# Shaping a nanobody against a muconolactone isomerase domain

The target is a muconolactone isomerase domain-containing protein from Intrasporangiaceae, possibly just one domain of it. The site spans helix, strand and loops.

Target: MKVLAISSNIGDTSALLADEAAEVDDLVRRGIALQVLVKADWSGAALLLEVPDLETARATVVALPIAAHGLTRFELTPVVEVPTPGSGDAGRAAEPRGHAG

Starting nanobody: QVKLEESGGGLVQAGGSLRLSCAASGRTSSLVQVGWFRQTPGKERELVAAILLSIGSTHYADSVKGRFTISRDNAKSTVYLQMNSLKPEDTAVYYCAAGEEPLLFDYWGPGTQVTVSS

Here is the predicted structure of the unmutated complex.
Amino acid sequence: MKVLAISSNIGDTSALLADEAAEVDDLVRRGIALQVLVKADWSGAALLLEVPDLETARATVVALPIAAHGLTRFELTPVVEVPTPGSGDAGRAAEPRGHAG
Amino acid sequence: QVKLEESGGGLVQAGGSLRLSCAASGRTSSLVQVGWFRQTPGKERELVAAILLSIGSTHYADSVKGRFTISRDNAKSTVYLQMNSLKPEDTAVYYCAAGEEPLLFDYWGPGTQVTVSS
Repeated sequence: MKVLAISSNIGDTSALLADEAAEVDDLVRRGIALQVLVKADWSGAALLLEVPDLETARATVVALPIAAHGLTRFELTPVVEVPTPGSGDAGRAAEPRGHAG
Repeated sequence: QVKLEESGGGLVQAGGSLRLSCAASGRTSSLVQVGWFRQTPGKERELVAAILLSIGSTHYADSVKGRFTISRDNAKSTVYLQMNSLKPEDTAVYYCAAGEEPLLFDYWGPGTQVTVSS
């Protein structure tokens, strides 16, 4: 199933961003994170996850360094992809690029 | 492939200024973000500043806000870190890093030493 995980940072994440980047890169390589996005104001991130269930999605994001240190909060929303005509930019439901933040 | 090279590090008195440069070469059109990290002995690397290349949005660690400024040139192949009002605690190896996806830093420079004496 696909889960949209959106984070909102609570404090300064700067000391953890290198470790976070490494862990998110691992999730991308394993096919668990399909897209990674950062909020334009740097206040958080969005991950599109491919996981068996919502429990796995939760376990995945709370293990990321920033969340594990209590410096961000994730909101999890199960989603389905809506097919778009021609697979172009027109008519697609937002295909998020997300990442841990 | 992208290659990153830092320059502008060195020894400076407290209260002084340095400007670091990060030159990117190779397939740089795929980069979406550049960041400066620093590392002191016995500590993990920390983000100092970052920029989203598409919109120019910047982010700073709390410890450097108001003193450091990240910017890029018009050619968008070089990113700078202007470091003002330097303190001894700013002493570190500074790394330029870049990524092709947000919050991912796949490319790293070799680092440049900044030493701030009291």

On the target, Leu17, Ala18, Ala21 and Asp25 are helical, Val38 and Gly44 lie in strands, and loops supply Asp12 to Ser14 and Lys39 to Trp42. All structures and changes in binding here come from computation, not experiment. Each mutant is made from, and compared with, the best design so far, called the working design. Substitutions always refer to the nanobody.

## Mutant 1

We begin with p.Ile55Trp + p.Leu103Asn, enlarging a CDR2 side chain and making one in CDR3 polar. The starting nanobody cannot be placed reliably on the target, so its contacts are unknown. The pair is predicted to weaken binding and is dropped. The mutant cannot be placed either, and neither substitution can be singled out.

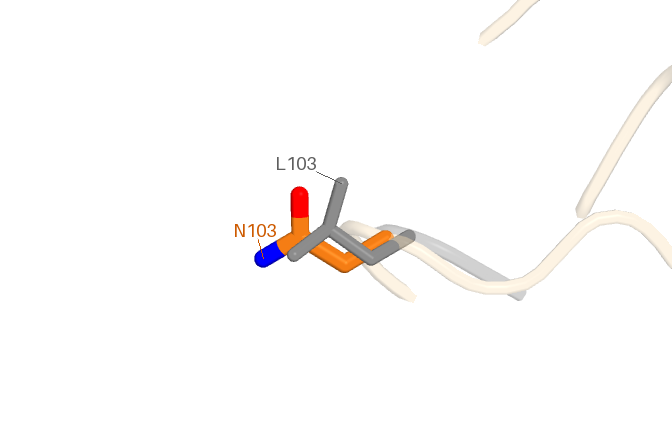
The p.Leu103Asn site, old binder overlaid on the new pose, with the old side chain gray, the new one orange and no target residue (blue in close-ups) near enough to draw. These views use one predicted model apiece and draw its polar contacts as dashes; the text follows the consensus of the predictions, so the two can differ.

## Mutant 2

In CDR3, p.Leu104Tyr replaces a leucine of unknown contacts with a larger, hydroxyl-bearing ring. By the model, this mutant is less likely to bind, so leucine stays. There is no dependable pose to explain why.

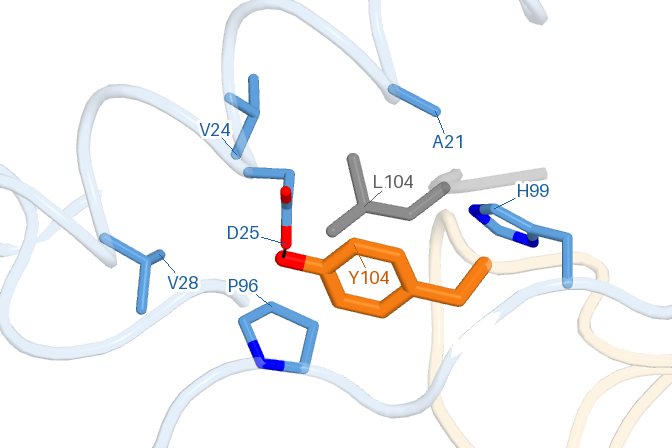
The p.Leu104Tyr site with target Ala21, Val24, Asp25 and His99.

## Mutant 3

Next, p.Gln33Tyr + p.Leu103Tyr puts tyrosines into CDR1 and CDR3, again at positions with no known partners. The combination is predicted to be harmful and is set aside. Docking remains uncertain, and either ring could be responsible.

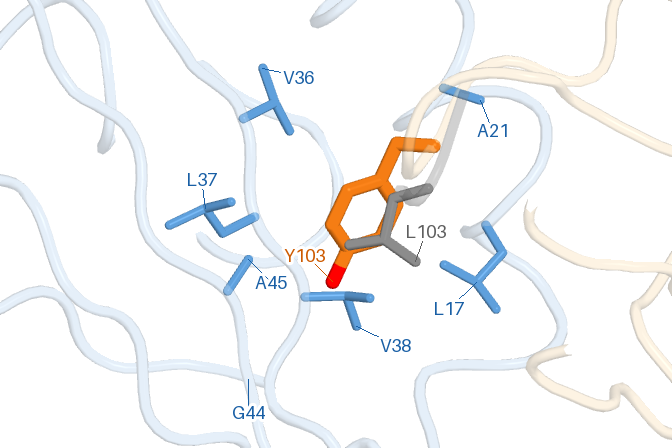
The p.Leu103Tyr site with target Leu17, Ala21 and Val38.

## Mutant 4

With p.Leu52Phe, a CDR2 leucine whose contacts are undefined becomes aromatic while staying hydrophobic. This is predicted to be harmless but no help. The pose is still unsettled, and the starting nanobody remains the working design.

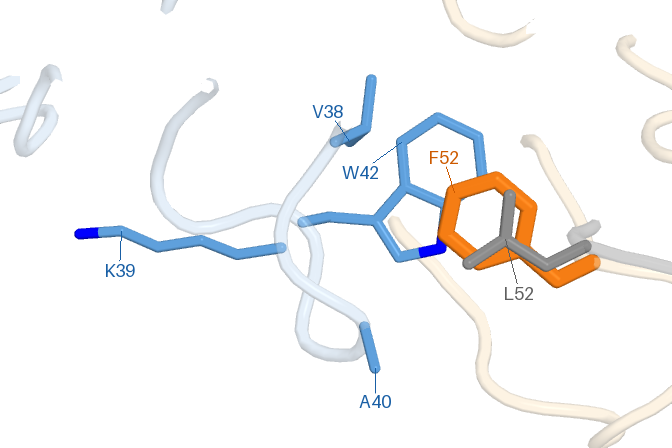
The p.Leu52Phe site with target Val38, Lys39, Ala40 and Trp42.

## Mutant 5

Also in CDR2, p.Ser57Asp puts a negative charge in place of a small serine with no assigned partner. Predicted binding weakens, and serine is retained. Without a trustworthy pose, the cause stays open.

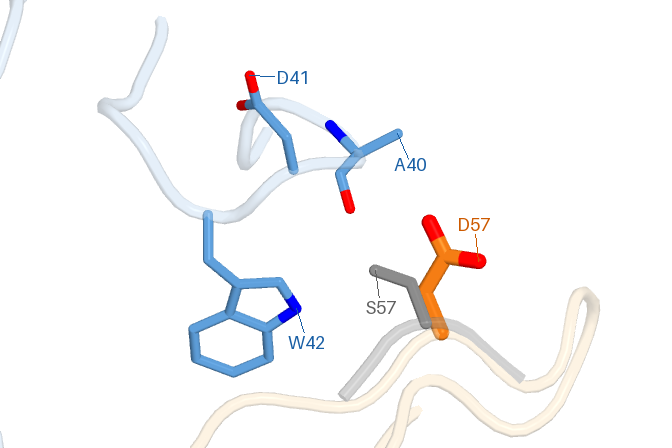
The p.Ser57Asp site with target Ala40, Asp41 and Trp42.

## Mutant 6

Now p.Leu52Phe + p.Leu103Tyr combines two earlier substitutions, replacing leucines whose contacts are unknown. The pair is predicted to strengthen binding and becomes the working design.

A well-defined pose emerges. Binder Phe52 rests against target Val38, Ala40 and Trp42, while binder Tyr103 meets target Leu17, Ala21, Val38 and Trp42. Phe52 alone changed little, so Tyr103 makes the difference in this background, although it brought no gain alongside Tyr33. The rings at 52 and 103 probably cooperate to cover one hydrophobic patch.

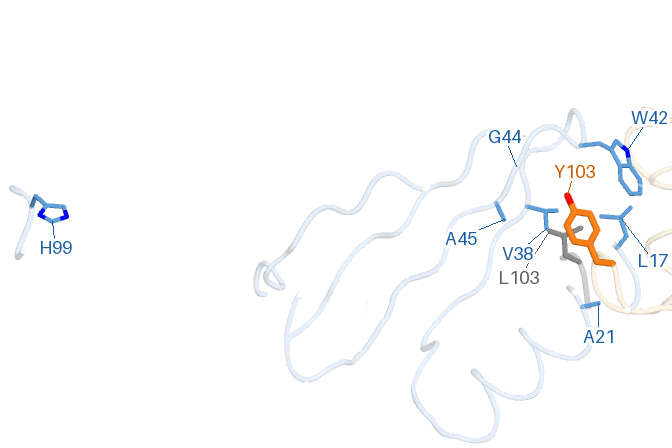
The p.Leu103Tyr site with target Leu17, Ala21, Val38 and Trp42.

## Mutant 7

The substitution p.Ile55Arg changes a CDR2 isoleucine that leans on target Ala40. The model makes this mutant far less likely to bind, and it is discarded. The pose becomes unreliable, perhaps because a long, charged side chain is poorly accommodated beside a small nonpolar one.

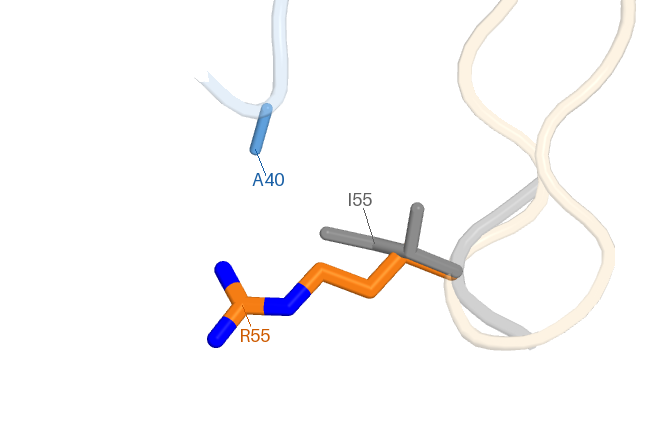
The p.Ile55Arg mutant overlaid on the earlier pose, with target Ala40.

## Mutant 8

In p.Ser57Asp + p.Thr58Ile, two CDR2 neighbours change. Binder Ser57 hydrogen-bonds to the backbone of target Ala40 and, through its own backbone, to target Trp42, which binder Thr58 only grazes. Predicted binding falls sharply, so neither is kept.

No clear pose survives. Aspartate cannot donate a hydrogen bond as serine does, and target Asp41 may repel it. That would fit mutant 5, though the isoleucine could contribute.

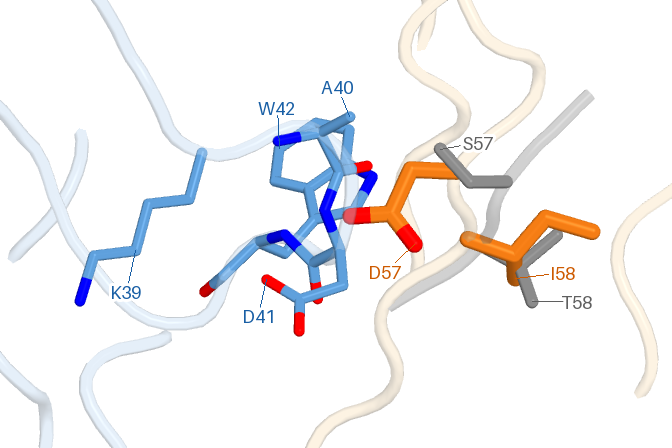
The p.Ser57Asp + p.Thr58Ile mutant overlaid on the earlier pose, with target Ala40, Asp41 and Trp42.

## Mutant 9

Here p.His59Tyr + p.Tyr103Phe alters two rings. His59, in CDR2, hydrogen-bonds to target Ser14 and lies against target Trp42, while binder Tyr103 covers the hydrophobic patch. The pair is predicted to be very harmful and is dropped. The nanobody loses its defined placement, which could reflect extra bulk at 59, the missing hydroxyl at 103, or both.

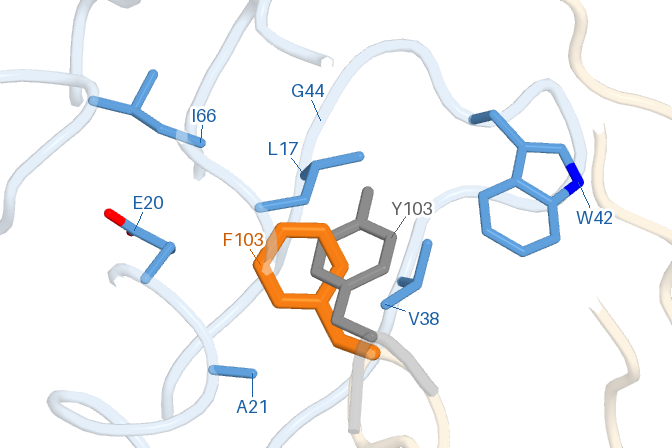
The p.Tyr103Phe site with target Leu17, Ala21, Val38 and Trp42.

## Mutant 10

With p.Ile51Trp we enlarge a CDR2 residue that just brushes target Trp42. Modelled binding is much weaker, and isoleucine stays. There is no reliable pose, but this position usually faces into the nanobody fold, so tryptophan may distort the loop.

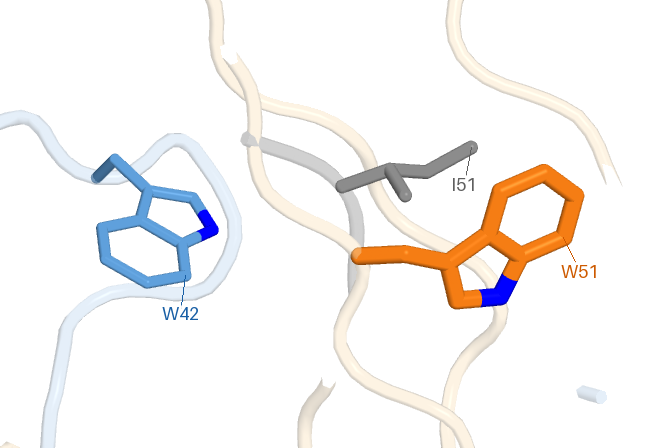
The p.Ile51Trp site with target Trp42.

## Mutant 11

On its own, p.His59Trp replaces the histidine that links target Ser14 and Trp42. It is predicted to weaken binding and is not retained. Placement again becomes uncertain. Both mutants with a larger ring here fare poorly, suggesting that histidine's compact size and hydrogen bond suit the space.

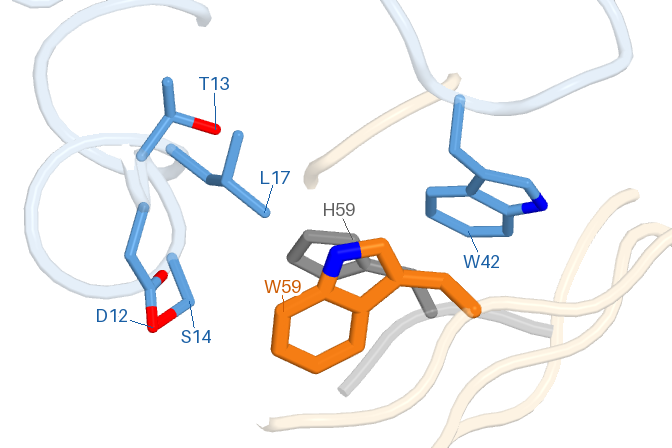
The p.His59Trp site with target Asp12, Ser14, Leu17 and Trp42.

## Mutant 12

The pair p.Ile55Val + p.Leu104Tyr trims the isoleucine on target Ala40 and replaces a leucine lying against target Ala21 and Asp25. By the model, the mutant is more likely to bind, and both substitutions go forward.

Binder Tyr104 hydrogen-bonds to target Asp25 and the backbone of Ala21, and packs against both and target His99. Binder Val55 scarcely reaches target Ala40, and framework Leu47 loses contact with target Leu17. Giving Asp25 a polar partner plausibly helps. However, Tyr104 was unfavorable in mutant 2, so any benefit seems to depend on the new aromatic pair or on Val55.

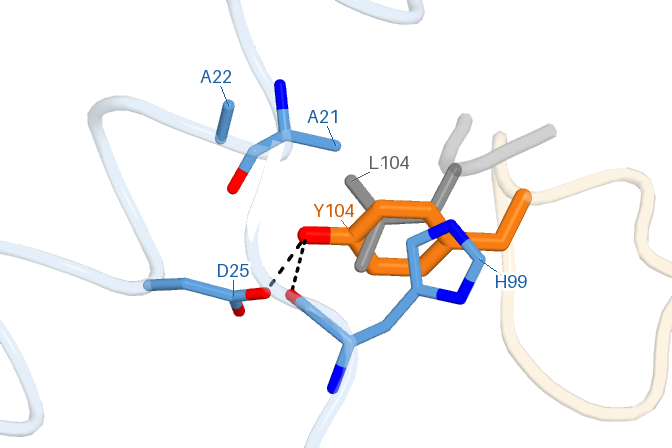
The p.Leu104Tyr site with target Ala21, Asp25 and His99.

## Mutant 13

In CDR1, p.Gln33Asn shortens an amide side chain in glancing contact with target Trp42. The substitution is predicted to be harmful, so the working design is unchanged. Asparagine makes the same faint contact, which leaves the result unexplained.

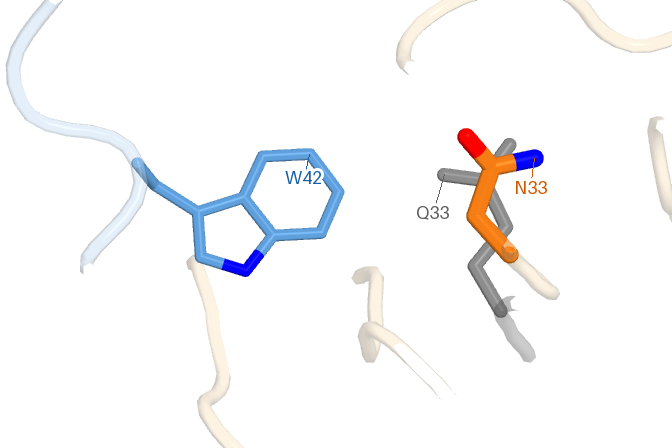
The p.Gln33Asn site with target Trp42.

## Mutant 14

Two starting leucines return in p.Phe52Leu + p.Tyr104Leu. One replaces the ring on target Val38, Ala40 and Trp42, the other the ring on target Ala21, Asp25 and His99. Predicted binding weakens greatly, and both rings stay. The pose is no longer dependable, probably because hydrophobic packing and hydrogen bonds are removed together.

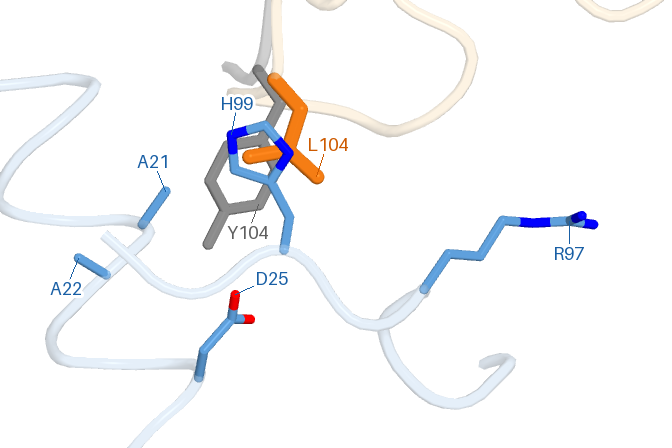
The p.Tyr104Leu site overlaid on the earlier pose, with target Ala21, Asp25 and His99.

## Mutant 15

With p.Glu101Lys we reverse the charge of a CDR3 residue that touches target Pro96. This is predicted to be helpful and joins the working design. Binder Lys101 forms a salt bridge with target Asp25, so the likely gain comes from offering that carboxylate an opposite charge.

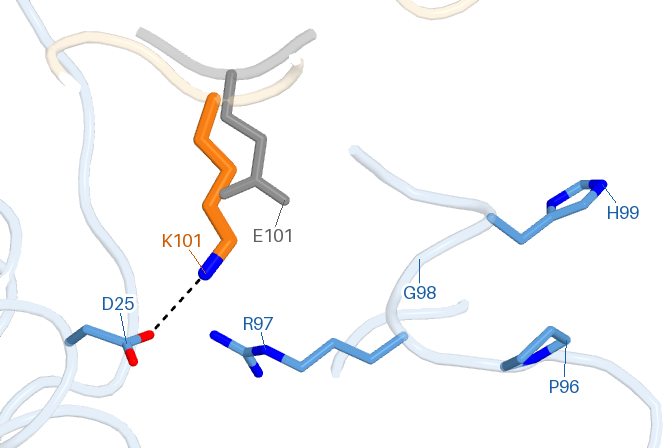
The p.Glu101Lys site with target Asp25, Pro96 and Arg97.

## Mutant 16

Next comes p.Ser54Glu + p.Tyr104His. Ser54, in CDR2, has no consistent target partner, while binder Tyr104 now sits against target Ala21 and Asp25, hydrogen-bonding only to the Ala21 backbone. The pair is predicted to strengthen binding and is carried forward.

Binder His104 still packs against target Ala21 and makes a hydrogen bond to target Asp25, whereas binder Glu54 finds no steady contact. The smaller ring may share Asp25 more comfortably with binder Lys101, though a longer-range effect of the glutamate cannot be excluded.

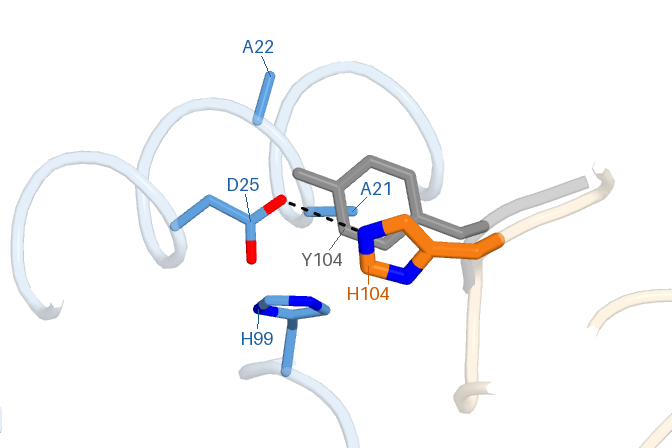
The p.Tyr104His site with target Ala21, Asp25 and His99.

## Mutant 17

We meet p.Gln33Asn again, with the glutamine still skimming target Trp42. This time the model finds the mutant more likely to bind, and it becomes the working design. The contact remains marginal and does not explain the reversal. Binder positions 54, 101 and 104 have changed since mutant 13, so the effect may depend on that background.

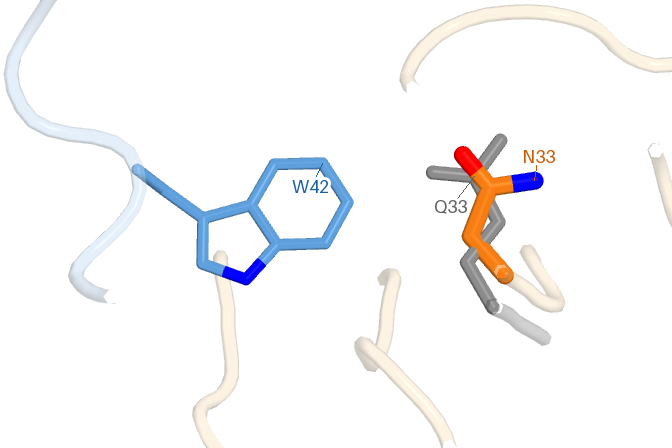
The p.Gln33Asn site beside target Trp42.

## Mutant 18

Taken alone, p.Phe52Leu removes the ring spanning target Val38, Ala40 and Trp42. It is predicted to be very harmful, so phenylalanine stays.

Binder Leu52 still reaches target Ala40 and Trp42 but loses Val38, and a new hydrogen bond from binder Ser57 to target Trp42 does not compensate. The ring's reach appears important once the surrounding interface is present, even though it added nothing in mutant 4.

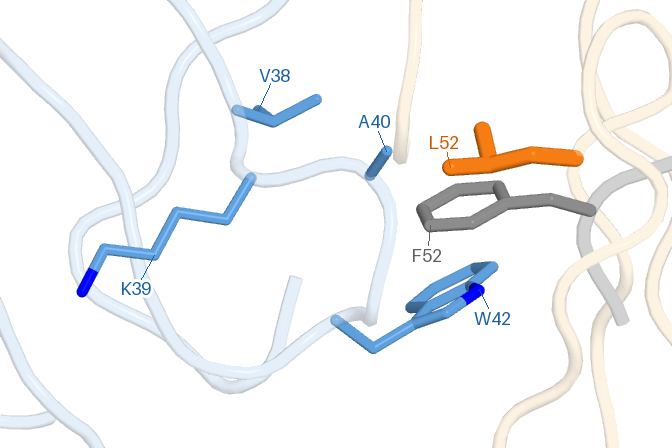
The p.Phe52Leu site with target Val38, Ala40 and Trp42.

## The resulting design

The best design is mutant 17, which has a confidently modelled interface and is predicted to be far more likely to bind than the start. It carries p.Gln33Asn + p.Leu52Phe + p.Ser54Glu + p.Ile55Val + p.Glu101Lys + p.Leu103Tyr + p.Leu104His.

Final nanobody: QVKLEESGGGLVQAGGSLRLSCAASGRTSSLVNVGWFRQTPGKERELVAAIFLEVGSTHYADSVKGRFTISRDNAKSTVYLQMNSLKPEDTAVYYCAAGEKPYHFDYWGPGTQVTVSS

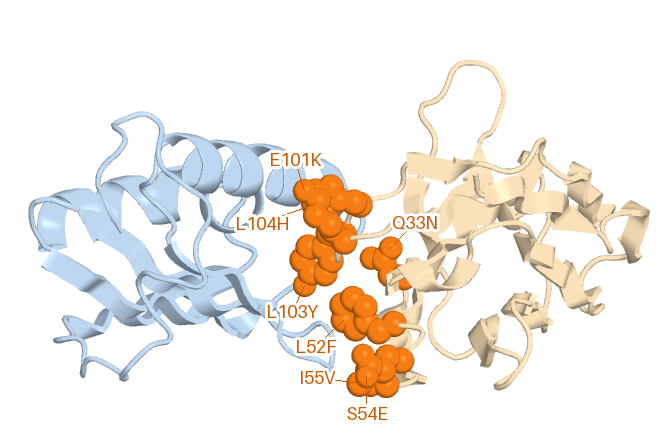
The final complex, target pale blue and binder pale orange, with side chains that differ from the start as orange spheres.

## What this target wants

The predictions favor aromatic cover for target Val38 and Trp42, supplied by binder Phe52 and Tyr103 and flanked by binder Ala50 and Pro102. At target Asp25 they favor a positive charge at binder position 101 and, less certainly, a hydrogen-bonding ring such as histidine at 104.

They also favor keeping binder Ser57 and His59, modest-sized hydrogen-bond partners for the target's Ala40 backbone and Ser14. From the framework, Leu47 rests on target Ser14 and Leu17 in the final model, and binder Asp62 makes a backbone hydrogen bond to target Asp12 despite their like charges, though neither was varied.

On the binder, the predictions argue against arginine at 55, aspartate at 57, tryptophan at 51 or 59, and a return to leucine at 52. Asparagine at 33 is favored only in the later background, so a substitution is best judged together with the residues around it.